A binder for this site on the TIGR03067 domain-containing protein from Gemmata had to cover a broad, largely nonpolar surface without stranding the polar groups around it. Methionines, phenylalanines and branched side chains lay across the strands and adjoining loops, interspersed with charged residues and stretches of backbone available for hydrogen bonding.

Target sequence: MQVAYGVLFLLTATAGADDKKDEAKKLEGTWEFVALVAGGMDITKVSAPKKLTIKDGKMTGFGPEMRLDTDATKTPKWLGMTFARDGKDFTVNAIYELKGDELKICIPMAPTKDSGKVFENKRPEGFDTKDKAEMLIHLKRGK

Starting minibinder: MKDLEKLLNEFRRKLAKAIKKNGGISEEEFLKIFKEFIRDVLELVKKSNLDDEEERQEFADEFIDMMFFEGPEFLKNL

This is the structural model for those sequences.
């Protein structure tokens, strides 16, 4: 009984690791900003970079270099964005949606009552940022 | 642009004051301060006719860096 559970767990874990690696490769590339929307306000003209790059599990071109971690088994799919500051790691708990050449990422912007920190907000539940301290990063794959 | 940097510093100051006074900040309070800041930035850009892409990109980089790097440090230094 436990051997059978152990074997099943190992097989699912192995498949999950391969799925995460395949999923991470789908995000790779150069991405151009379609929109940057924070709290329901379009801030593209003043706050969007020209582009960002995702390669080898890392995002550059939007704030600090960040290590990306995906969990495509969630709905919406989970995206962890981890950066370092003064020898400490900080993780932004985001979501993403990849549809063809369009990528949407939604990140939290305000601290929860319990954390008191902007970067430790609850993971967004969707991509509509109206009346929420969340930022939608809407991208199109570069050519 | 110094006017954009002045607005950013006022946003930082208002956030710091609210957090210090209340021992934290609610989502609703943050959004109020953030929306006022963004409204002022958008109005300034429209009035200044900011067409310098390099200057705009420098502001965008500074704003995004503030959201990632200064958030935790900003809270600790108050």
């Amino acid at each position: 009984m436990q051997v059978a559970y152990g074997v099943l767990f190992l097989l699912t874990a192995t498949a999950g690791a391969d799925d995460k690696k395949d999923e991470a490769k789908k995000l790779e590339g150069t991405w151009e900003f379609v929109a940057l929307v924070a709290g329901g306000m379009d801030i593209t003209k003043v706050s969007a970079p020209k582009k960002l790059t995702i390669k080898d599990g890392k995002m550059t071109g939007f704030g600090p270099e960040m290590r990306l971690d995906t969990d495509a088994t969630k709905t919406p799919k989970w995206l962890g964005m981890t950066f370092a500051r003064d020898g400490k790691d900080f993780t932004v708990n985001a979501i993403y949606e990849l549809k063809g050449d369009e990528l949407k990422i939604c990140i939290p912007m305000a601290p929860t009552k319990d954390s008191g920190k902007v970067f430790e907000n609850k993971r967004p539940e969707g991509f509509d940022t109206k009346d929420k301290a969340e930022m939608l990063i809407h991208l199109k794959r570069g050519k | 642009m110094k006017d954009l940097e002045k607005l950013l510093n006022e946003f930082r100051r208002k956030l710091a004051k609210a957090i210090k006074k209340n021992g934290g900040i609610s989502e609703e309070e943050f959004l109020k301060i953030f929306k006022e800041f963004i409204r002022d930035v958008l109005e300034l850009v429209k009035k200044s006719n900011l067409d310098d892409e390099e200057e705009r990109q420098e502001f965008a980089d500074e704003f995004i860096d503030m959201m990632f790097f200064e958030g935790p440090e900003f809270l600790k230094n108050l």

All structures and binding outcomes here were computed, and none was measured.

The 78-residue binder met the target with helices 2 and 3. On helix 2, binder Phe30 and Phe34 lay against target Met109, while on helix 3, binder Phe68 and Phe69 lay against target Pro64 and Phe83. Each variant introduced several replacements into the running best, which at first was this starting design.

## Variant 1

Applied to the running best, F30Y, L42I, D61N and D65W favored predicted binding. On helix 2, binder Tyr30 kept the phenylalanine's contacts with target Ala110 and Ala133, reached Pro111 and Phe119, and hydrogen-bonded to the Met109 backbone. Binder Ile42 met target Met41 and Ile43, where leucine had met Val46. On helix 3, binder Trp65 rested against target Gly63 and Pro64, which aspartate had only grazed, and Asn61 made no lasting contact. An anchoring hydroxyl and a broad ring over the loop were both plausible contributors. All four replacements were carried forward.

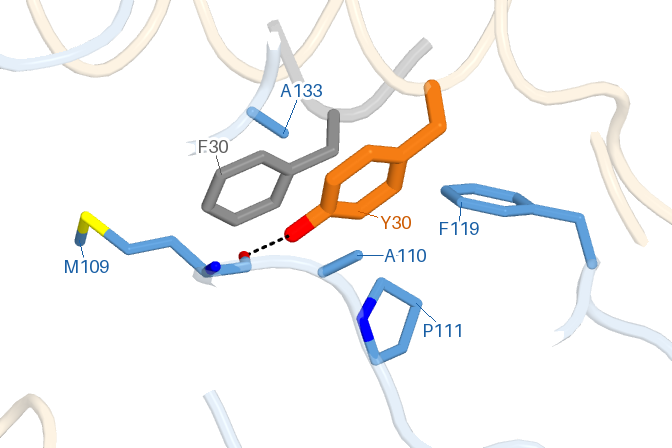
F30Y, with the old side chain in gray, the new one in orange, and target Met109, Ala110, Pro111, Phe119 and Ala133 in blue. Dashes in these pictures mark polar contacts in a single prediction; a bond that most other predictions lack is treated as absent in the text.

## Variant 2

The variant with E27N, F68L, E73R and L75I seemed, as modelled, to bind less strongly than the running best. Binder Phe68 had spanned target Phe62, Gly63, Pro64, Met66 and Phe83, whereas leucine reached only Phe62, probably leaving this hydrophobic patch underfilled. Binder Arg73 formed a salt bridge with target Asp86 but brought positive charge close to target Arg85. Binder Asn27 lost the glutamate's contact with target Phe119, and binder Ile75 remained against target Pro111.

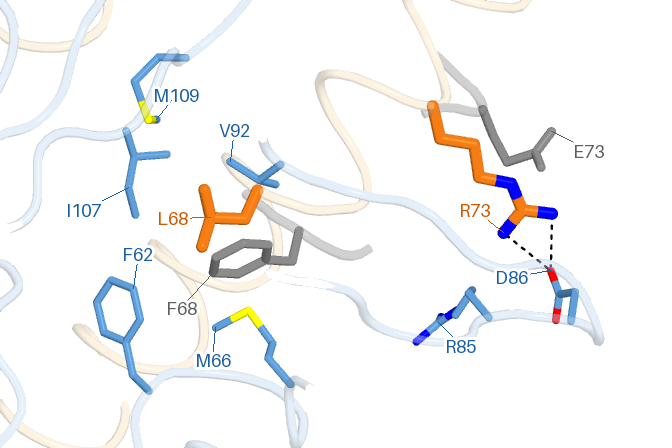
F68L and E73R near target Phe62, Met66, Arg85 and Asp86.

## Variant 3

Once Y30E, L31F, I42K and L75Q were in the sequence, predicted affinity was far lower. Binder Glu30 retained neither the tyrosine's packing nor its hydrogen bond, and Lys42 gave up target Met41 and Ile43. The binder settled differently, with its Phe31 against target Gly39 and Met41, away from Asp131 to Ala133, and its Gln75 against target Lys113 in place of Pro111. Putting charges at two nonpolar contacts likely helped unseat helix 2.

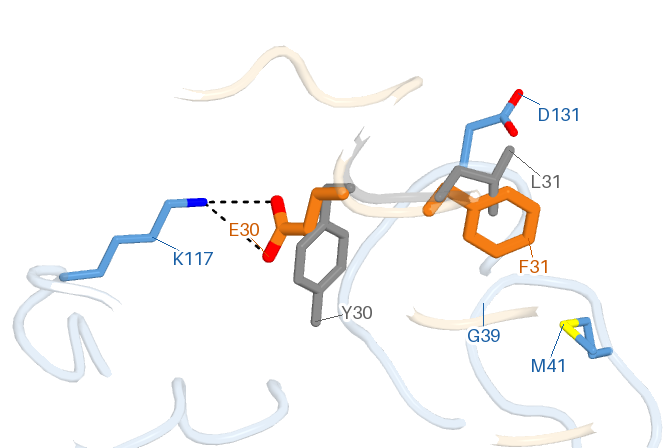
Y30E and L31F, with the old binder overlaid on the new pose, near target Gly39, Met41, Lys117 and Asp131.

## Variant 4

Together, E27D, Y30F, Q57M and E73N strongly disfavored computed binding. Binder Phe30 still lay along target Met109 to Pro111, but it lacked the hydroxyl for the backbone hydrogen bond and no longer reached Phe119. In the altered pose, binder Asp27 met target Ala133 in place of Phe119, binder Met57 lost target Pro49 and Lys50, and binder Asn73 only brushed target Arg85. The result was consistent with an anchoring role for the hydroxyl, although it did not isolate that role.

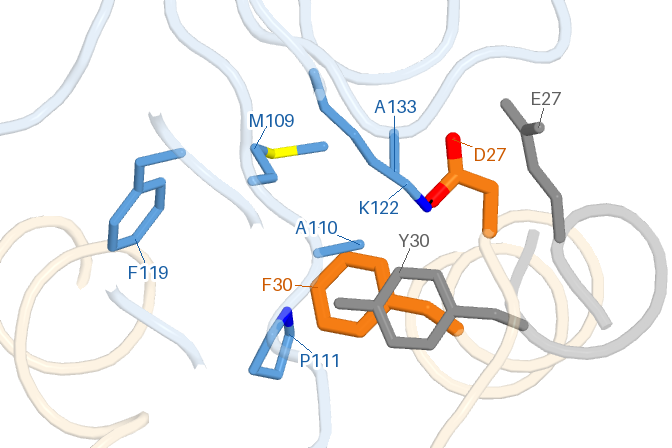
Y30F and E27D beside target Met109, Pro111, Phe119 and Ala133.

## Variant 5

The G23A, Y30L, I42E and E73K variant was predicted to bind far less strongly than the running best. Of the tyrosine's partners, binder Leu30 kept only target Ala133, suggesting that a smaller aliphatic group could not stand in for the phenol. Binder Glu42 left target Met41 and Ile43 for Val46, and binder Lys73 sat near the like-charged target Arg85. Binder Ala23, in a loop, stayed off the interface. The binder again changed its placement.

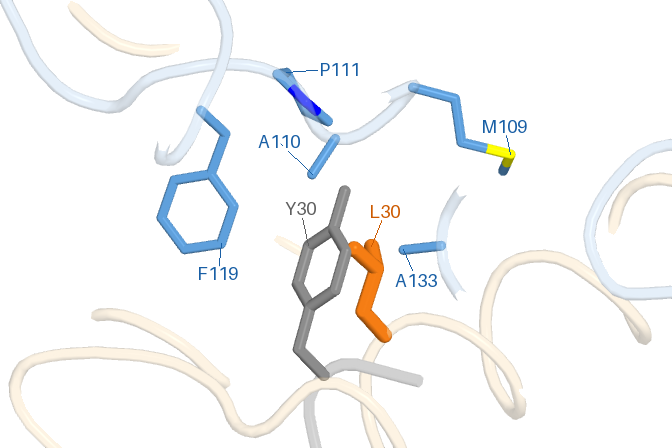
Y30L with target Met109, Ala110, Pro111, Phe119 and Ala133.

## Variant 6

With S26T and F34R in place, expected affinity fell sharply. Binder Phe34 on helix 2 had covered target Ala38, Met109 and Ala133, a nonpolar patch that arginine merely skimmed. The binder moved, and its Tyr30 lost the hydrogen bond along with its contacts to target Ala110 and Pro111. Binder Thr26 was as peripheral as the serine, so a charge poorly accommodated at position 34 seemed the likelier cause.

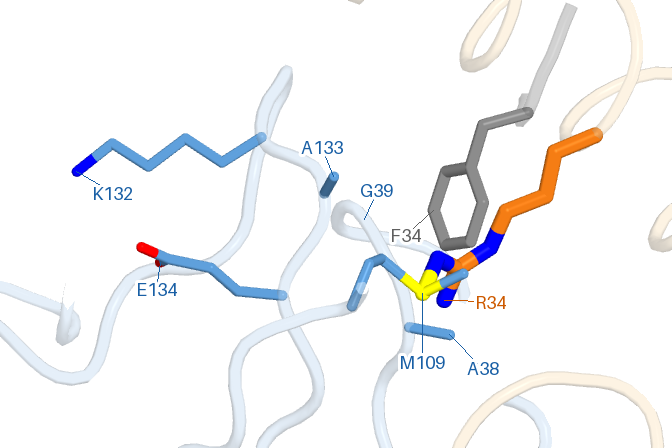
F34R facing target Ala38, Met109, Ala133 and Glu134.

## Variant 7

Applied to the running best, still variant 1, F69Y and G71I favored modelled binding. On helix 3, binder Tyr69 kept target Phe83 and Arg85, exchanged Pro64 for Phe90, and hydrogen-bonded to Asp86. A ring with a polar tip appeared to suit this boundary between aromatic and charged residues. Binder Ile71, like the glycine, had no persistent target partner, though replacing a glycine may have steadied the helix. Both replacements were kept.

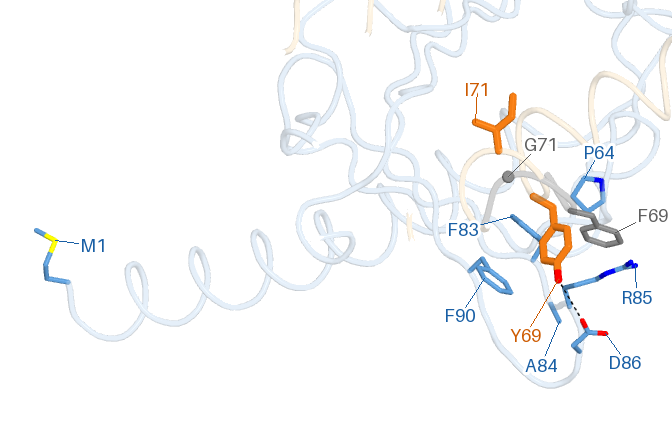
F69Y and G71I with target Pro64, Phe83, Arg85, Asp86 and Phe90.

## Variant 8

In the prediction, the I38F and L78E variant seemed to bind less strongly than the running best. Binder Phe38 kept target Ala38 and Met41 and added Ile43, while the terminal Glu78 remained marginal near target Lys117. On helix 3, however, binder Ile64 lost target Ser47 and binder Trp65 lost target Gly63. The larger ring on helix 2 may have disturbed the neighboring helix, but the local contacts did not explain the decline.

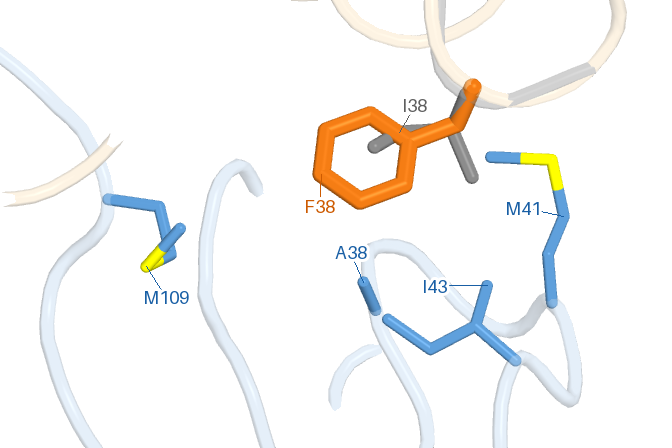
I38F among target Ala38, Met41, Ile43 and Met109.

## Variant 9

Once E27M and F59M were introduced, predicted affinity was about unchanged. Neither methionine held a target partner, whereas binder Glu27 had touched target Phe119 and binder Phe59 had touched target Val46. Binder Ile25 also lost target Val118. These contacts apparently mattered little in this setting, and variant 7 remained the running best.

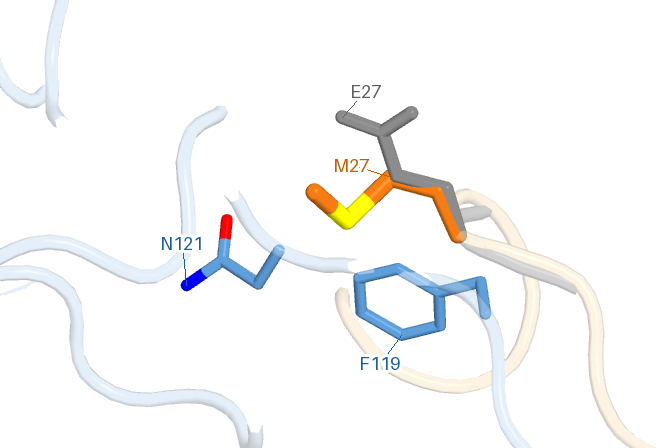
E27M near target Phe119 and Asn121.

## Variant 10

The replacements F34L and F63Y disfavored predicted binding. Binder Leu34 retained target Met109 but no longer covered Ala38 or Ala133. On helix 3, binder Tyr63 kept target Ser47 and lost Ile43. Leucine was probably too small for its patch, and a hydroxyl may have been unwelcome in the mostly nonpolar surroundings of position 63. A new salt bridge between binder Glu53 and target Lys50 did not make up the difference.

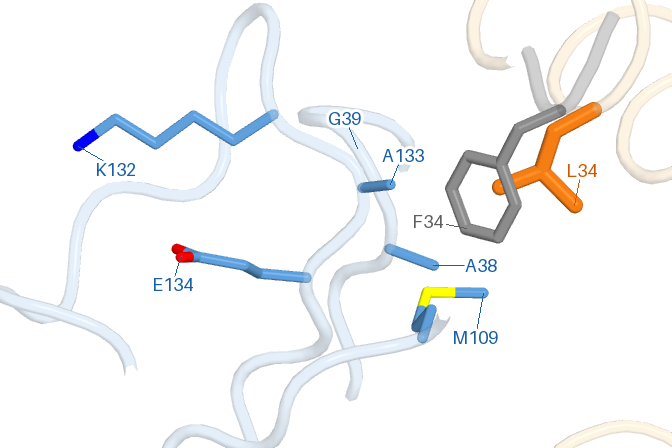
F34L opposite target Ala38, Met109 and Ala133.

## Variant 11

The Q57D and I64G variant was computed to bind more strongly than the running best. Binder Ile64 had pressed against target Ser47, Phe62 and Gly63, whereas glycine only skimmed the Phe62 to Pro64 loop. Binder Asp57, like the glutamine, made little contact with target Lys50. Elsewhere, binder Glu53 formed a salt bridge with that lysine, binder Ala60 moved from target Ser47 to Pro49, and binder Tyr30 gained packing against target Met109. Removing a side chain may have let helix 3 seat better, although the contacts at the replaced positions did not account for the gain. Both replacements were carried forward.

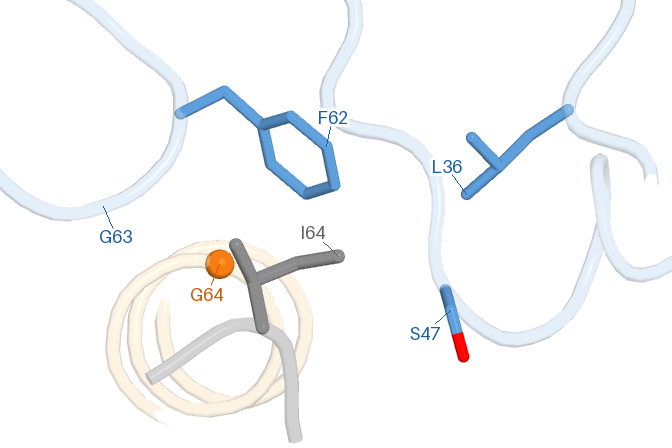
I64G beside target Leu36, Ser47, Phe62 and Gly63.

## Variant 12

With R56Y, M67L, I71M and L75K in the sequence, modelled affinity was lower. Binder Tyr56 exchanged the arginine's hydrogen bond to the backbone of target Lys45 for bonds to the backbones of Thr44, Ser47 and Ala48. Binder Leu67 added target Phe62, and binder Met71 reached target Met109. Against these gains, binder Lys75 abandoned the leucine's place on target Ala110 and Pro111, and binder Asn61 lost a hydrogen bond it had by then formed to the backbone of target Gly63. Those losses may have outweighed the added contacts.

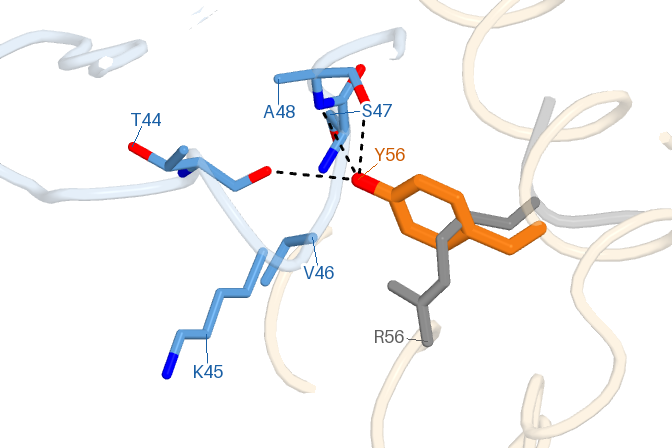
R56Y alongside target Thr44, Lys45, Val46, Ser47 and Ala48.

## Variant 13

Applied to the running best, K35W and R39W disfavored computed binding. On helix 2, binder Trp35 still touched target Met41 but could not reproduce the lysine's salt bridge to target Asp131. Binder Trp39 lost the arginine's contact with target Met41, and binder Tyr30 lost its hydrogen bond. The bulky rings seemed to sacrifice a charge pair without finding new surface to cover.

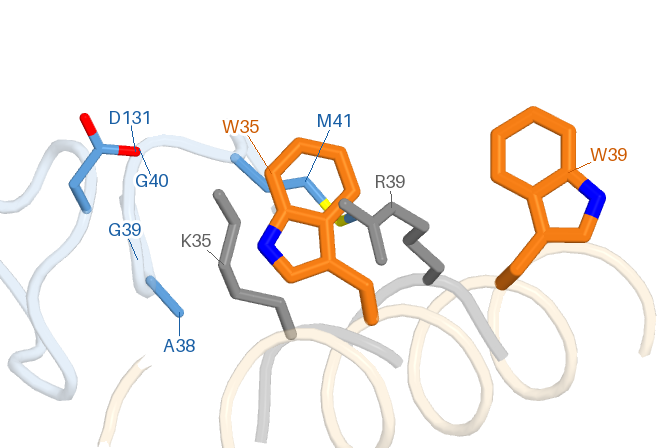
K35W and R39W near target Ala38, Met41 and Asp131.

## Variant 14

The I25Q, L31V, W65L and E73Q variant was expected to bind far less strongly than the running best. In the loop before helix 2, binder Ile25 had shared a backbone-to-backbone hydrogen bond with target Lys117, but glutamine bonded to the Val118 backbone instead. Binder Val31 fell short of target Ala133, binder Leu65 lost target Phe83, and binder Gln73 and Tyr69 both lost target Phe90. The hydrogen bond from binder Asn61 also disappeared. Thinner packing along both helices was a plausible explanation.

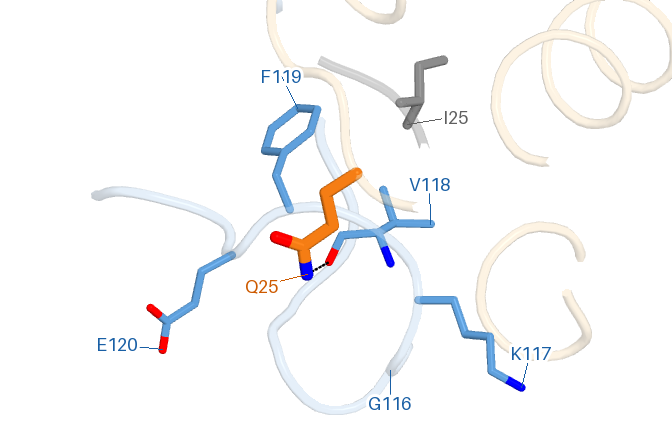
I25Q beside target Lys117, Val118 and Phe119.

## Variant 15

Once I25Y, L31F, F34Y and R39K were present, predicted affinity dropped. Binder Tyr34 kept the phenylalanine's partners and added a hydrogen bond to the backbone of target Glu134, while binder Phe31 and Lys39 preserved their predecessors' contacts. Binder Tyr25, however, left target Lys117 and Val118 for Pro111, and the salt bridge between binder Lys35 and target Asp131 broke. The cost may have lain in these losses, so the hydroxyl at position 34 could not be judged separately.

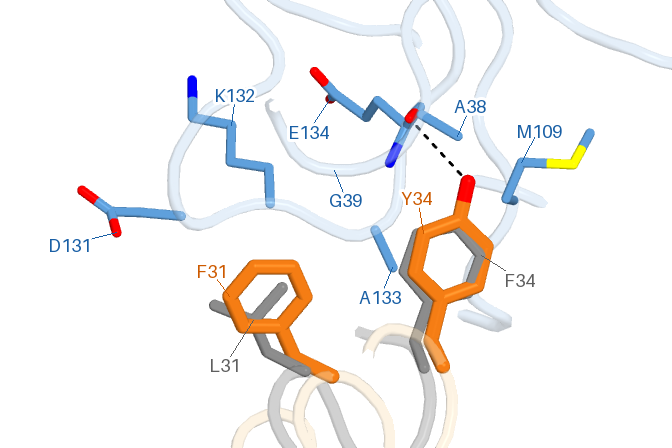
F34Y and L31F with target Ala38, Met109 and Asp131 through Glu134.

## Variant 16

Made together on helix 3, N61E and F63L disfavored modelled binding. Binder Asn61 had hydrogen-bonded to the backbone of target Gly63, and glutamate, which lacks the amide's donor group, only grazed that loop. Binder Leu63 kept target Ser47 but lost the ring's contacts with Ile43 and Phe62. Either loss could have explained the result.

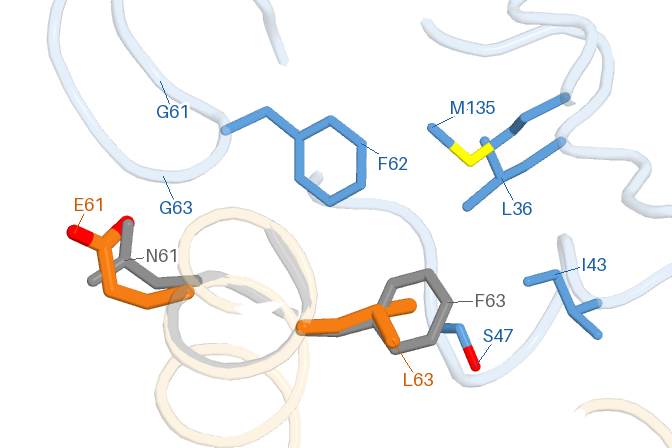
F63L and N61E near target Ile43, Ser47, Phe62 and Gly63.

## Variant 17

The E27R, A60V, M67F and L78V variant seemed, by computation, to bind less strongly than the running best. Binder Ala60 had fitted against target Ala48 and Pro49, whereas valine met Val46, Ser47, Lys50 and Phe62. Its extra bulk may have displaced helix 3, since binder Glu53 lost its salt bridge. Binder Phe67 kept the methionine's partners, binder Arg27 left target Phe119 for the Asp131 backbone, and binder Val78 scarcely reached target Val118. Binder Ile25 also detached from target Lys117 and Val118.

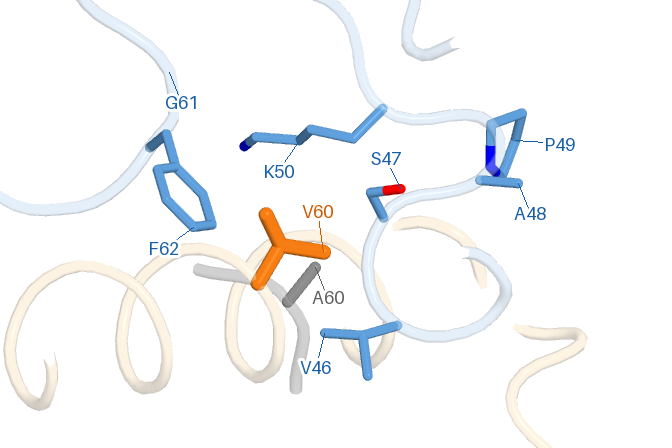
A60V amid target Val46 through Lys50 and Phe62.

## Variant 18

With L7A, A16L, G24E and V45G in the sequence, predicted affinity was higher. Binder Glu24, in the loop, lay against target Lys117, which glycine had hardly reached. Their charges were complementary, although no salt bridge was seen. Binder Gly45 gave up most of the valine's contact with target Val46, and binder Ala7 and Leu16 on helix 1 stayed off the interface. Binder Ala60, Phe63 and Phe68 gained target Ser47, Met135 and Val92, respectively, suggesting an indirect improvement in the fit of helix 3. All four replacements were kept.

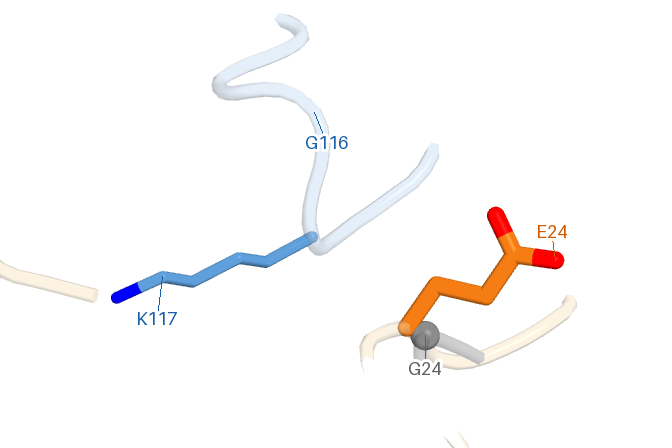
G24E next to target Gly116 and Lys117.

## The final design

Variant 18 was the overall best, with a confidently modelled interface and far better predicted binding than the start. It carried L7A, A16L, G24E, F30Y, L42I, V45G, Q57D, D61N, I64G, D65W, F69Y and G71I.

Final sequence: MKDLEKALNEFRRKLLKAIKKNGEISEEEYLKIFKEFIRDVIELGKKSNLDDEEERDEFANEFGWMMFYEIPEFLKNL

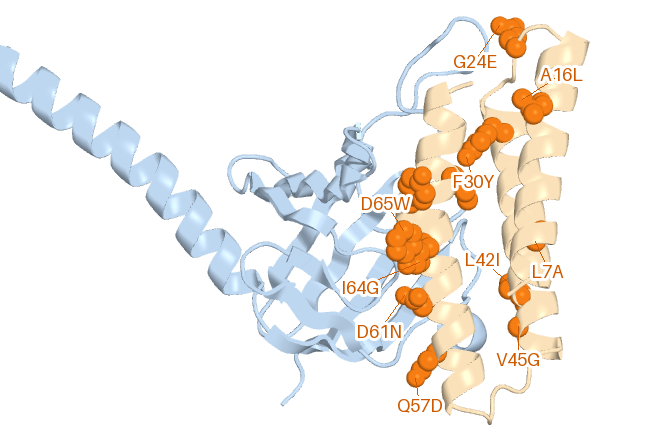
The whole final complex, with the target in pale blue, the binder in pale orange, and side chains that differ from the start as orange spheres.

## What the predictions favored

Because replacements always came in groups, the preferences at single positions remained inferences. On binder helix 2, the predictions favored tyrosine at 30, with its ring against the target loop and its hydroxyl bonded to the backbone of target Met109. Every variant that removed it fared far worse. They also favored phenylalanine at 34 over target Ala38, Met109 and Ala133, aliphatic side chains at 31, 38 and 42, and lysine at 35 opposite target Asp131.

On binder helix 3, they favored phenylalanines at 63 and 68 for the hydrophobic surface around target Phe62, tryptophan at 65 over target Gly63 and Pro64, and tyrosine at 69 beside target Phe83 and Arg85. Small residues at binder positions 60 and 64, asparagine at 61 and leucine at 75 accompanied these rings, while binder Ile25 held the loop to the backbone of target Lys117.

The changes to avoid were charges at binder positions 30, 34, 42 and 75, smaller side chains in place of the rings at 30, 34, 63, 65 and 68, and loss of glutamate at 73, where positive residues sat close to target Arg85. Extra bulk or extra hydrogen bonds did not reliably help, and the predictions favored designs that kept both helices seated together.